Designing a minibinder against a DUF1851 domain-containing protein

The target is a DUF1851 domain-containing protein from Gammaproteobacteria.

Target sequence: MKKLLITLICMVSISNSANAYEIFKPIDTKETISCWASSFPNYTEIIGYSSLGHIFMKSPSDNAYAVLHPFKKGAKSYGVFENTAQFEKQILQEESFQTFVLNLDHVEQIGKHLGPLKEEEIYIPHPYPFLGGDESIDSYSKGNVWVMLEIVGQFYDVCS

Starting binder sequence: MLTREQIAKALKDAGIEEAVSFLFLDNPNGEVEFIAEDGTVRRYRFSYDEETDELTVRDITDEE

Folding the sequences together gives this model.
């Protein structure tokens, strides 16, 4: 009983940087972010997202992983990993990724300003960077990750 | 660690749009997929030579 409870708590705690990103059971790219699916046809699964709205995608046919940058209209491929845990360990927890993609110090400051995120919430800058926003701490609000992906997709006209 | 200037130079030398530059700050090697204005997806491969501190990029969209 008590040891089982501790194990469940430790599993949640083991997801280090929970405020920086979420990992979950794969969901379908086309059903979740339909605007983006035709542009990245091999990445049919989403396995997570960052607190800033980067989408972690997976190609189940060859276990390739990529990160979609909605504000930059593109994705970066990180190659093949044995499983999502290895992708997380070797990429998401790598210092350079945490500094330059997850932007941990920036996210920490935003979190002090706005408070913690709920499930499927992200921090969203206003205006969006591609509309001239400066991503200052005061420019953020909380919003739904999938709604943000759809809105940005419409701005870029990638839905058609 | 790559600078924005190194990335911009590599893109300019390859004749590639500067907007792609933001995708390489964490890892100088790998492939990027960028959605062009006409809706087509361009693929770029980046290679960083740590000994020379040189970044190169190629458009590999049509390479299989």

Every structure and binding effect described here is predicted by computer, and none is measured in a laboratory.

1. What happens when the starting binder takes the swaps L23F and F24L in its second helix, plus E33L and F34L in its first strand? Result: The calculation strongly disfavors this candidate, and it finds no reliable binding position. In the starting design, binder L23 rests against target H69 and G74, while F24 only grazes target K76. Binder E33 lies on target F40 and pairs its backbone with target A75, and binder F34 leans on target K73. With helix and strand altered together, no single swap can be blamed.

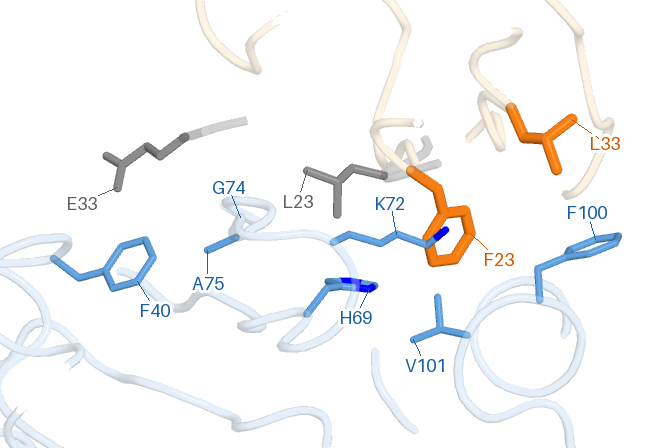
L23F and E33L near target F40, H69, G74 and A75, with old side chains in gray, new ones in orange and target residues in blue. Here and below, any dashes link polar atoms that lie close in one sampled model; the text goes by what most predictions agree on, which may be fewer bonds.

2. How does the starting design respond to E33S and F34Y, both in the first strand? Result: It is expected to be a stronger binder, and this candidate becomes the best design so far. Binder S33 still touches target F40 and pairs with the backbone of target A75, while binder Y34 still lies against target K73. A small serine may fit beside F40 more comfortably than a charged glutamate, and tyrosine keeps the aromatic ring. The unchanged contacts, however, do not reveal which swap helps.

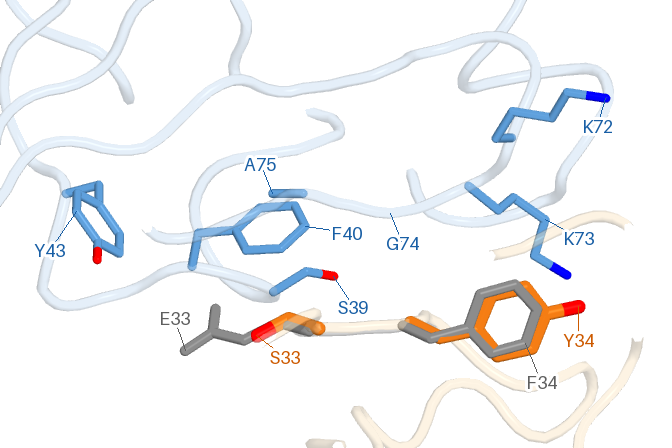
E33S and F34Y beside target F40, K73 and A75.

3. What do S33N and I35L do to that same strand? Result: A much weaker binder is expected. Binder N33 keeps the contacts of serine. Binder L35, like isoleucine, touches target W36, S39, F40 and K73 and hydrogen-bonds to K73 through its backbone, but it no longer reaches target V158. Isoleucine branches close to the backbone, which suits strands and may fit this largely hydrophobic patch better. The larger asparagine could also contribute.

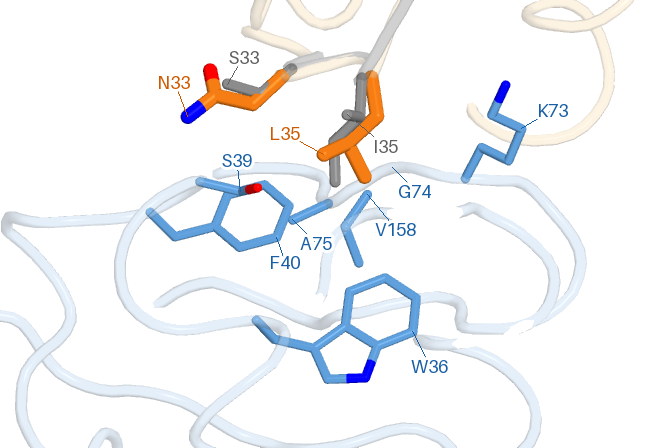
I35L and S33N with target W36, F40, K73, A75 and V158.

4. Suppose the best design so far takes L23I and F24H in the second helix, N29H in the following loop and S33V in the strand: how does it fare? Result: This candidate is heavily disfavored by the calculation, with no dependable placement on the target. Before the swaps, binder L23 touches target H69 and K72, F24 and N29 brush target K76, and S33 sits by target F40. Isoleucine suits a helix less well than leucine does, but that is only one possible cause.

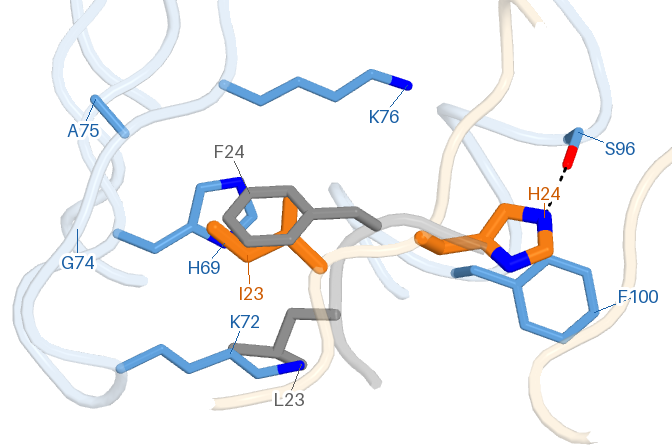
L23I and F24H near target H69, K72 and K76.

5. What comes of placing lysines in the helix and strand, through L23K and S33K? Result: The candidate is expected to be a far weaker binder, and its position on the target is unresolved. Binder L23 normally lies against target H69 and K72, and binder S33 against target F40. The target segment here carries K72, K73 and K76, so added positive charge plausibly meets repulsion.

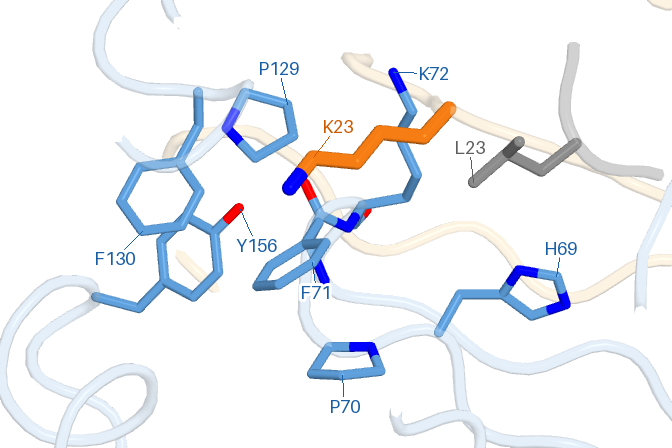
L23K, overlaid on the earlier design's pose, near target H69, F71 and K72.

6. And what about L23N in the helix with A36D in the first strand? Result: This is probably a weaker binder, though the prediction leaves some doubt. Binder N23 gives up leucine's contact with target H69 and only skims target K72, while binder F22 gains contact with target G74. Binder D36 stays as marginal to target K73 as alanine was. The shorter, polar asparagine may cover the surface less well.

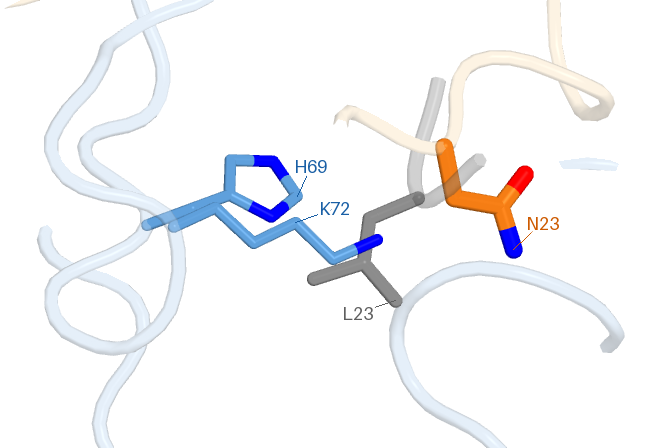
L23N beside target H69 and K72.

7. Where do the loop swap D26H and the strand swap Y34Q lead? Result: The calculation disfavors them. Binder H26 keeps hydrogen bonds to target Y78 and S96, stays against target F97 and V101, and adds target F100, but loses aspartate's salt bridge to target K76. Binder Q34 trades packing on target K73 for hydrogen bonds to the backbone of target K72 and K73. Binder N29 also gains a backbone hydrogen bond to K76. Apparently these gains do not offset the loss of the charge, the tyrosine ring, or both.

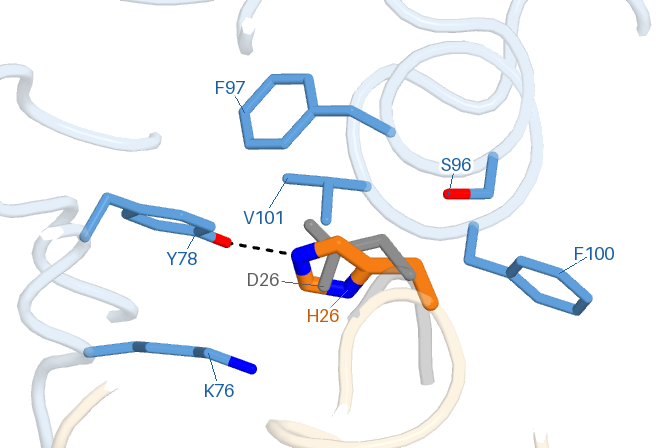
D26H among target K76, Y78, S96, F97, F100 and V101.

8. What follows from F24Y in the helix, E31Y and V41A in the strands, and E37I in the loop between those strands? Result: A weaker binder is expected, and it sits differently on the target. Binder I37, where glutamate only brushed target K73, now packs against target W36, K73, Y156 and V158 and makes backbone hydrogen bonds. Yet binder Y31 loses its backbone pairing with target S77, which passes to binder S33, and binder A41 leaves target S39. Binder Y24 remains peripheral, while L23, D26 and N27 each lose a contact. The new hydrophobic contacts may come at the cost of the original strand alignment.

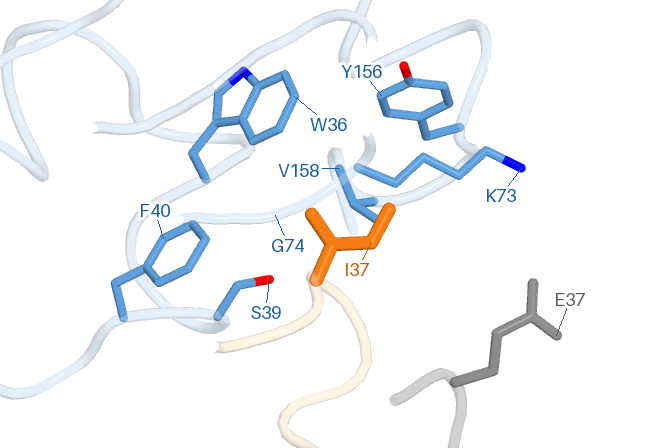
E37I near target W36, K73, Y156 and V158, with the old binder overlaid on the new pose.

9. How do methionines fare, with L23M in the helix and V41M in the second strand? Result: They are strongly disfavored by the calculation, which cannot settle on a bound arrangement. In the best design so far, binder L23 meets target H69 and K72, and binder V41 meets target S39. Both swaps preserve hydrophobic character, but replacing compact valine with a long, flexible chain may disturb the strand. Their effects cannot be separated here.

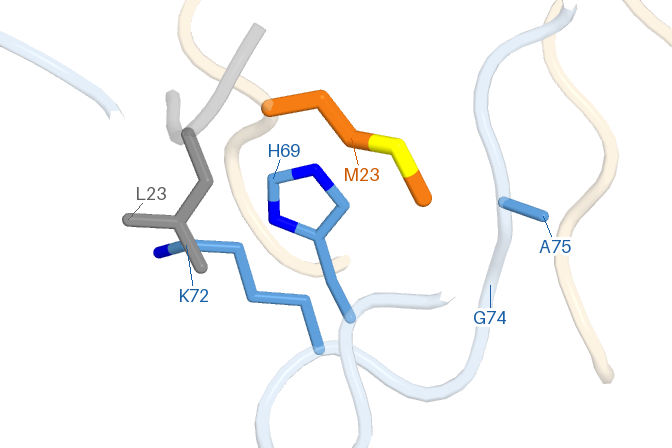
L23M near target H69, K72, G74 and A75.

10. What if L23M comes instead with F24Y, N27D and E31K, spanning helix, loop and strand? Result: Expect a much weaker binder, for which no trustworthy complex is predicted. Beforehand, binder N27 and E31 use their backbones to hydrogen-bond with target K76 and S77, respectively, while binder residues 23 and 24 also face the target. E31K reverses a charge close to K76, making repulsion a reasonable but unproven explanation.

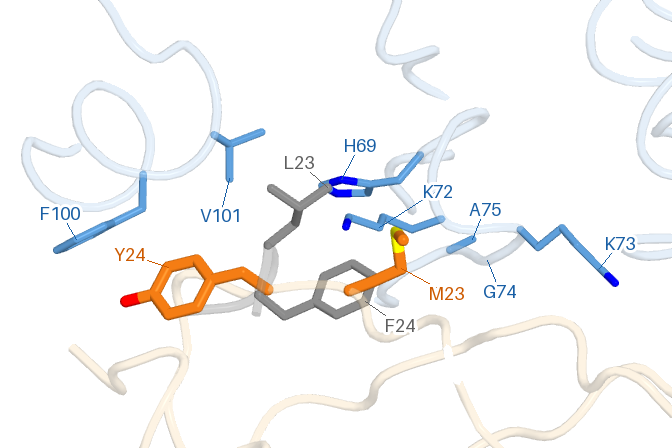
L23M and F24Y, overlaid on the earlier design's pose, near target H69, K72 and F100.

11. What is the effect of F24D in the helix alongside V32T, S33N and Y34F in the strand? Result: The calculation disfavors the set by a wide margin and leaves its placement uncertain. Binder V32, S33 and Y34 ordinarily lie against target K76, F40 and K73, respectively, so this alters a continuous stretch of the interface. Binder F24 has little target contact, but putting a charge in place of its ring might unsettle the binder's own fold.

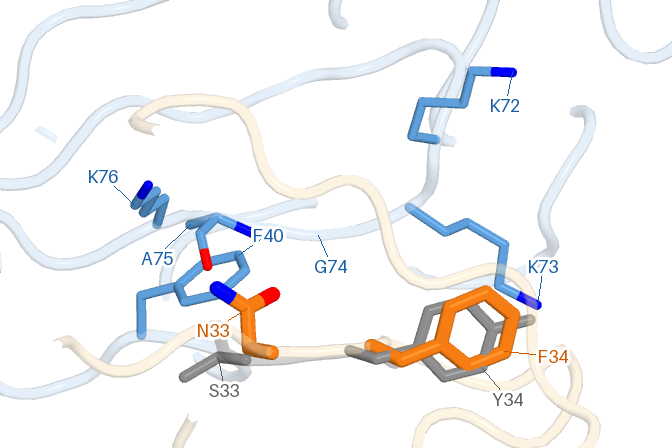
Y34F and S33N, overlaid on the earlier design's pose, near target F40, K73 and A75.

12. How does the binder respond to L23E in the helix, L25Q in the loop, and E31R and I35K in the strand? Result: It is expected to be a far weaker binder, without a credible docked position. The swaps remove hydrophobic side chains that touch the target: binder L23 on H69 and K72, L25 on F100, and I35 on the patch around W36 and F40. Burying polar or charged replacements would likely be costly, and binder R31 adds positive charge near target K76.

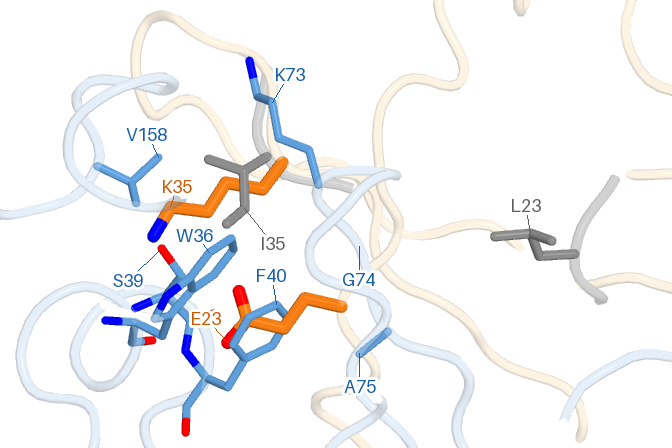
I35K and L23E, overlaid on the earlier design's pose, near target W36, F40, K73 and V158.

13. What happens with only F24L in the helix and N27D in the loop? Result: The calculation strongly favors this candidate, which becomes the best design so far. Binder L24 still only grazes target K76, and binder D27 retains the backbone hydrogen bond to it. Binder N29 gains such a bond too, while binder D26 loses its salt bridge to K76. Extra negative charge may suit this lysine-rich surface, though such modest contact changes hardly explain so large a gain. Both swaps appeared in heavily disfavored candidates (1 and 10), so the accompanying changes matter.

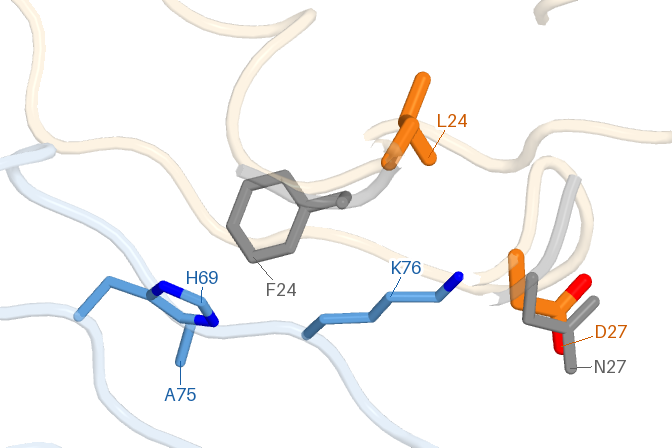
F24L and N27D beside target H69, A75 and K76.

14. Building on that design, what do the loop swaps D27L and P28D bring? Result: A far weaker binder is expected, with no convincing fit to the target. Binder D27 had hydrogen-bonded to target K76 through its backbone, with binder P28 at the fringe of the same lysine. The negative charge merely moves along by one residue, so its location, or the loop shape that proline imposes, may be what counts.

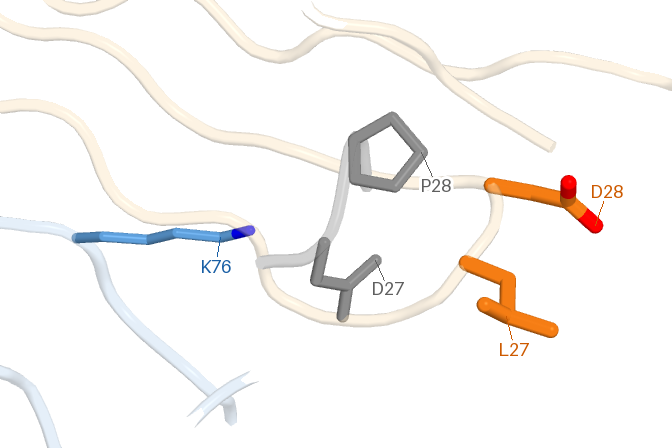
D27L and P28D, overlaid on the earlier design's pose, near target K76.

15. What do we get from A19S, F22Y and L23M in the second helix, with T52A in a later loop? Result: This candidate is expected to be a stronger binder and takes over as the best design so far. Binder M23 keeps leucine's current contacts with target H69 and G74, adds target A75, and forms a backbone hydrogen bond to target K76. Binder Y22 stays on target K72, which S19 now brushes. Binder A52 has no lasting target contact, and V32 loosens from K76. Methionine's reach may help, but it is not tested alone, and L23M also appears in the strongly disfavored candidates 9 and 10.

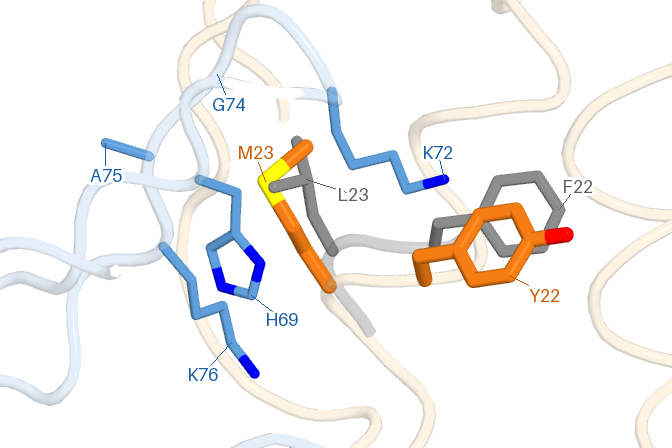
L23M and F22Y with target H69, K72, G74, A75 and K76.

16. How does this new design take M23D in the helix and I35L in the strand? Result: The pair is sharply disfavored by the calculation. Binder D23 forms a salt bridge with target K72 but abandons methionine's contacts, and binder D26 regains its bridge to target K76. Binder L35 keeps target K73 and V158 while losing target W36, S39 and F40. Binder Y22 also leaves K72, and L25 leaves target F100, which M1 now touches. Salt bridges seem a poor exchange for this packing.

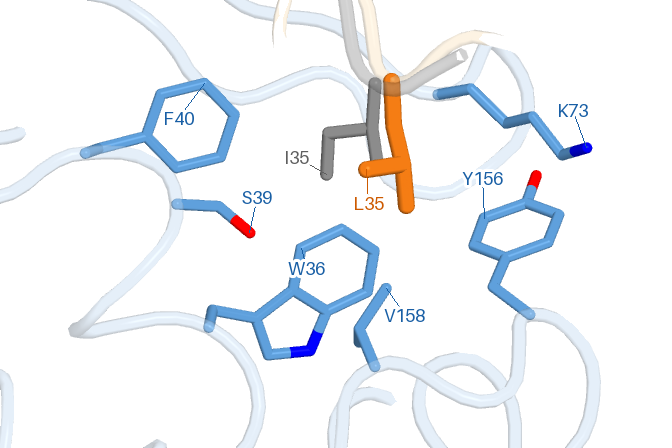
I35L near target W36, S39, F40, K73 and V158.

17. What about R4F in the first helix and L24M in the second? Result: The candidate is expected to be a much weaker binder, and no reliable complex emerges. Binder R4 had only slight contact with target F100, as did binder L24 with target K76. These contacts do not explain the drop, and an effect on the binder's own packing is only a guess.

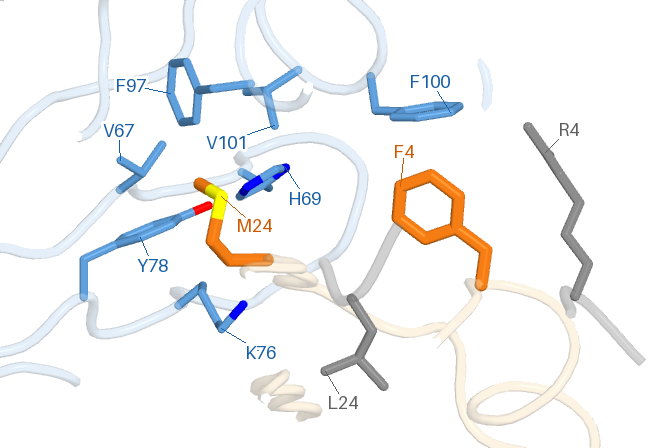
R4F and L24M, overlaid on the earlier design's pose, near target K76, F97 and F100.

18. What results from Y22F in the helix, D27N in the loop, and S33A and Y34F in the strand? Result: The calculation strongly disfavors the combination. Binder F22 moves from target K72 to F100, and binder F34 has only glancing contact with target K73. Binder N27 and N29 lose their backbone hydrogen bonds to target K76, although binder D26 and V32 regain contact with it. Binder A33 behaves like serine. Small polar groups may help position the binder, but none is isolated here.

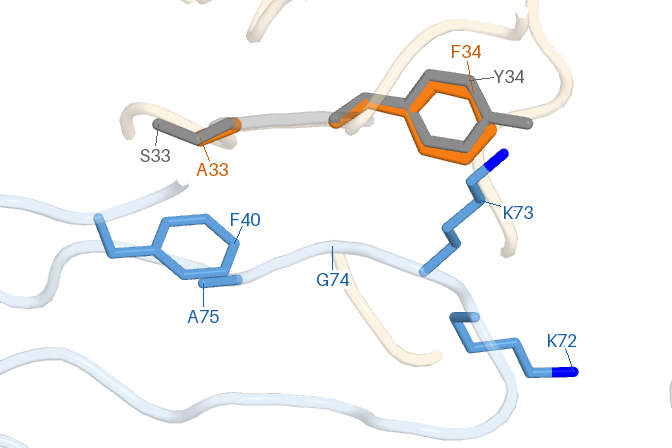
S33A and Y34F beside target F40, K72, K73 and A75.

19. What do V32F in the first strand and V41L in the second do? Result: A considerably weaker binder is expected. Binder F32 packs on target K76, which valine only skimmed, and binder D26 recovers its salt bridge there. However, binder L41 loosens from target S39, S33 leaves target F40, Y34 leaves target K73, and N29 loses its hydrogen bond to K76. The bulkier side chains may push the strands out of their close fit.

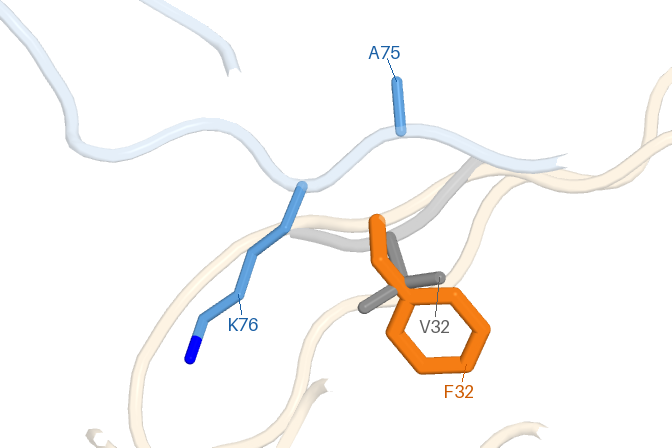
V32F beside target A75 and K76.

The best design overall is candidate 15, which is expected to be a much stronger binder than the starting design and has a confidently predicted interface. It carries E33S and F34Y from candidate 2, F24L and N27D from candidate 13, and its own A19S, F22Y, L23M and T52A.

Final binder sequence: MLTREQIAKALKDAGIEESVSYMLLDDPNGEVSYIAEDGTVRRYRFSYDEEADELTVRDITDEE

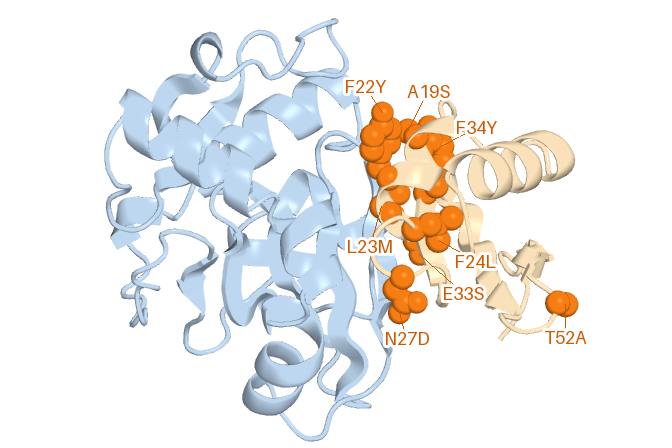
The whole final complex, with the target in pale blue, the binder in pale orange and side chains that differ from the start as orange spheres.

What does this target want from a binder? The predictions favor a strand that pairs with the target's own, joining binder E31, S33 and I35 to the backbone of target S77, A75 and K73. Along it, they favor a small residue at 33, tyrosine at 34 against target K73, and isoleucine at 35 in the patch formed by target W36, S39, F40 and V158. Compact valines are preferred at binder positions 32 and 41.

In the binder's helix and loop, the favored design has an aromatic residue at 22 against target K72, a flexible hydrophobic one at 23 over target H69, G74 and A75, and leucines at 24 and 25, the latter on target F100. Binder D26 hydrogen-bonds to target Y78 and S96, while D27 and N29, on either side of P28, offer their backbones to target K76.

The predictions argue against added positive charge near the target's lysines, polar replacements at binder positions 23 and 35, leucine at 35, and extra bulk at 32 and 41. They also give no assured reward for a new salt bridge when packing is lost elsewhere. Since every candidate combines swaps, these preferences are firmer for the combinations than for any single residue.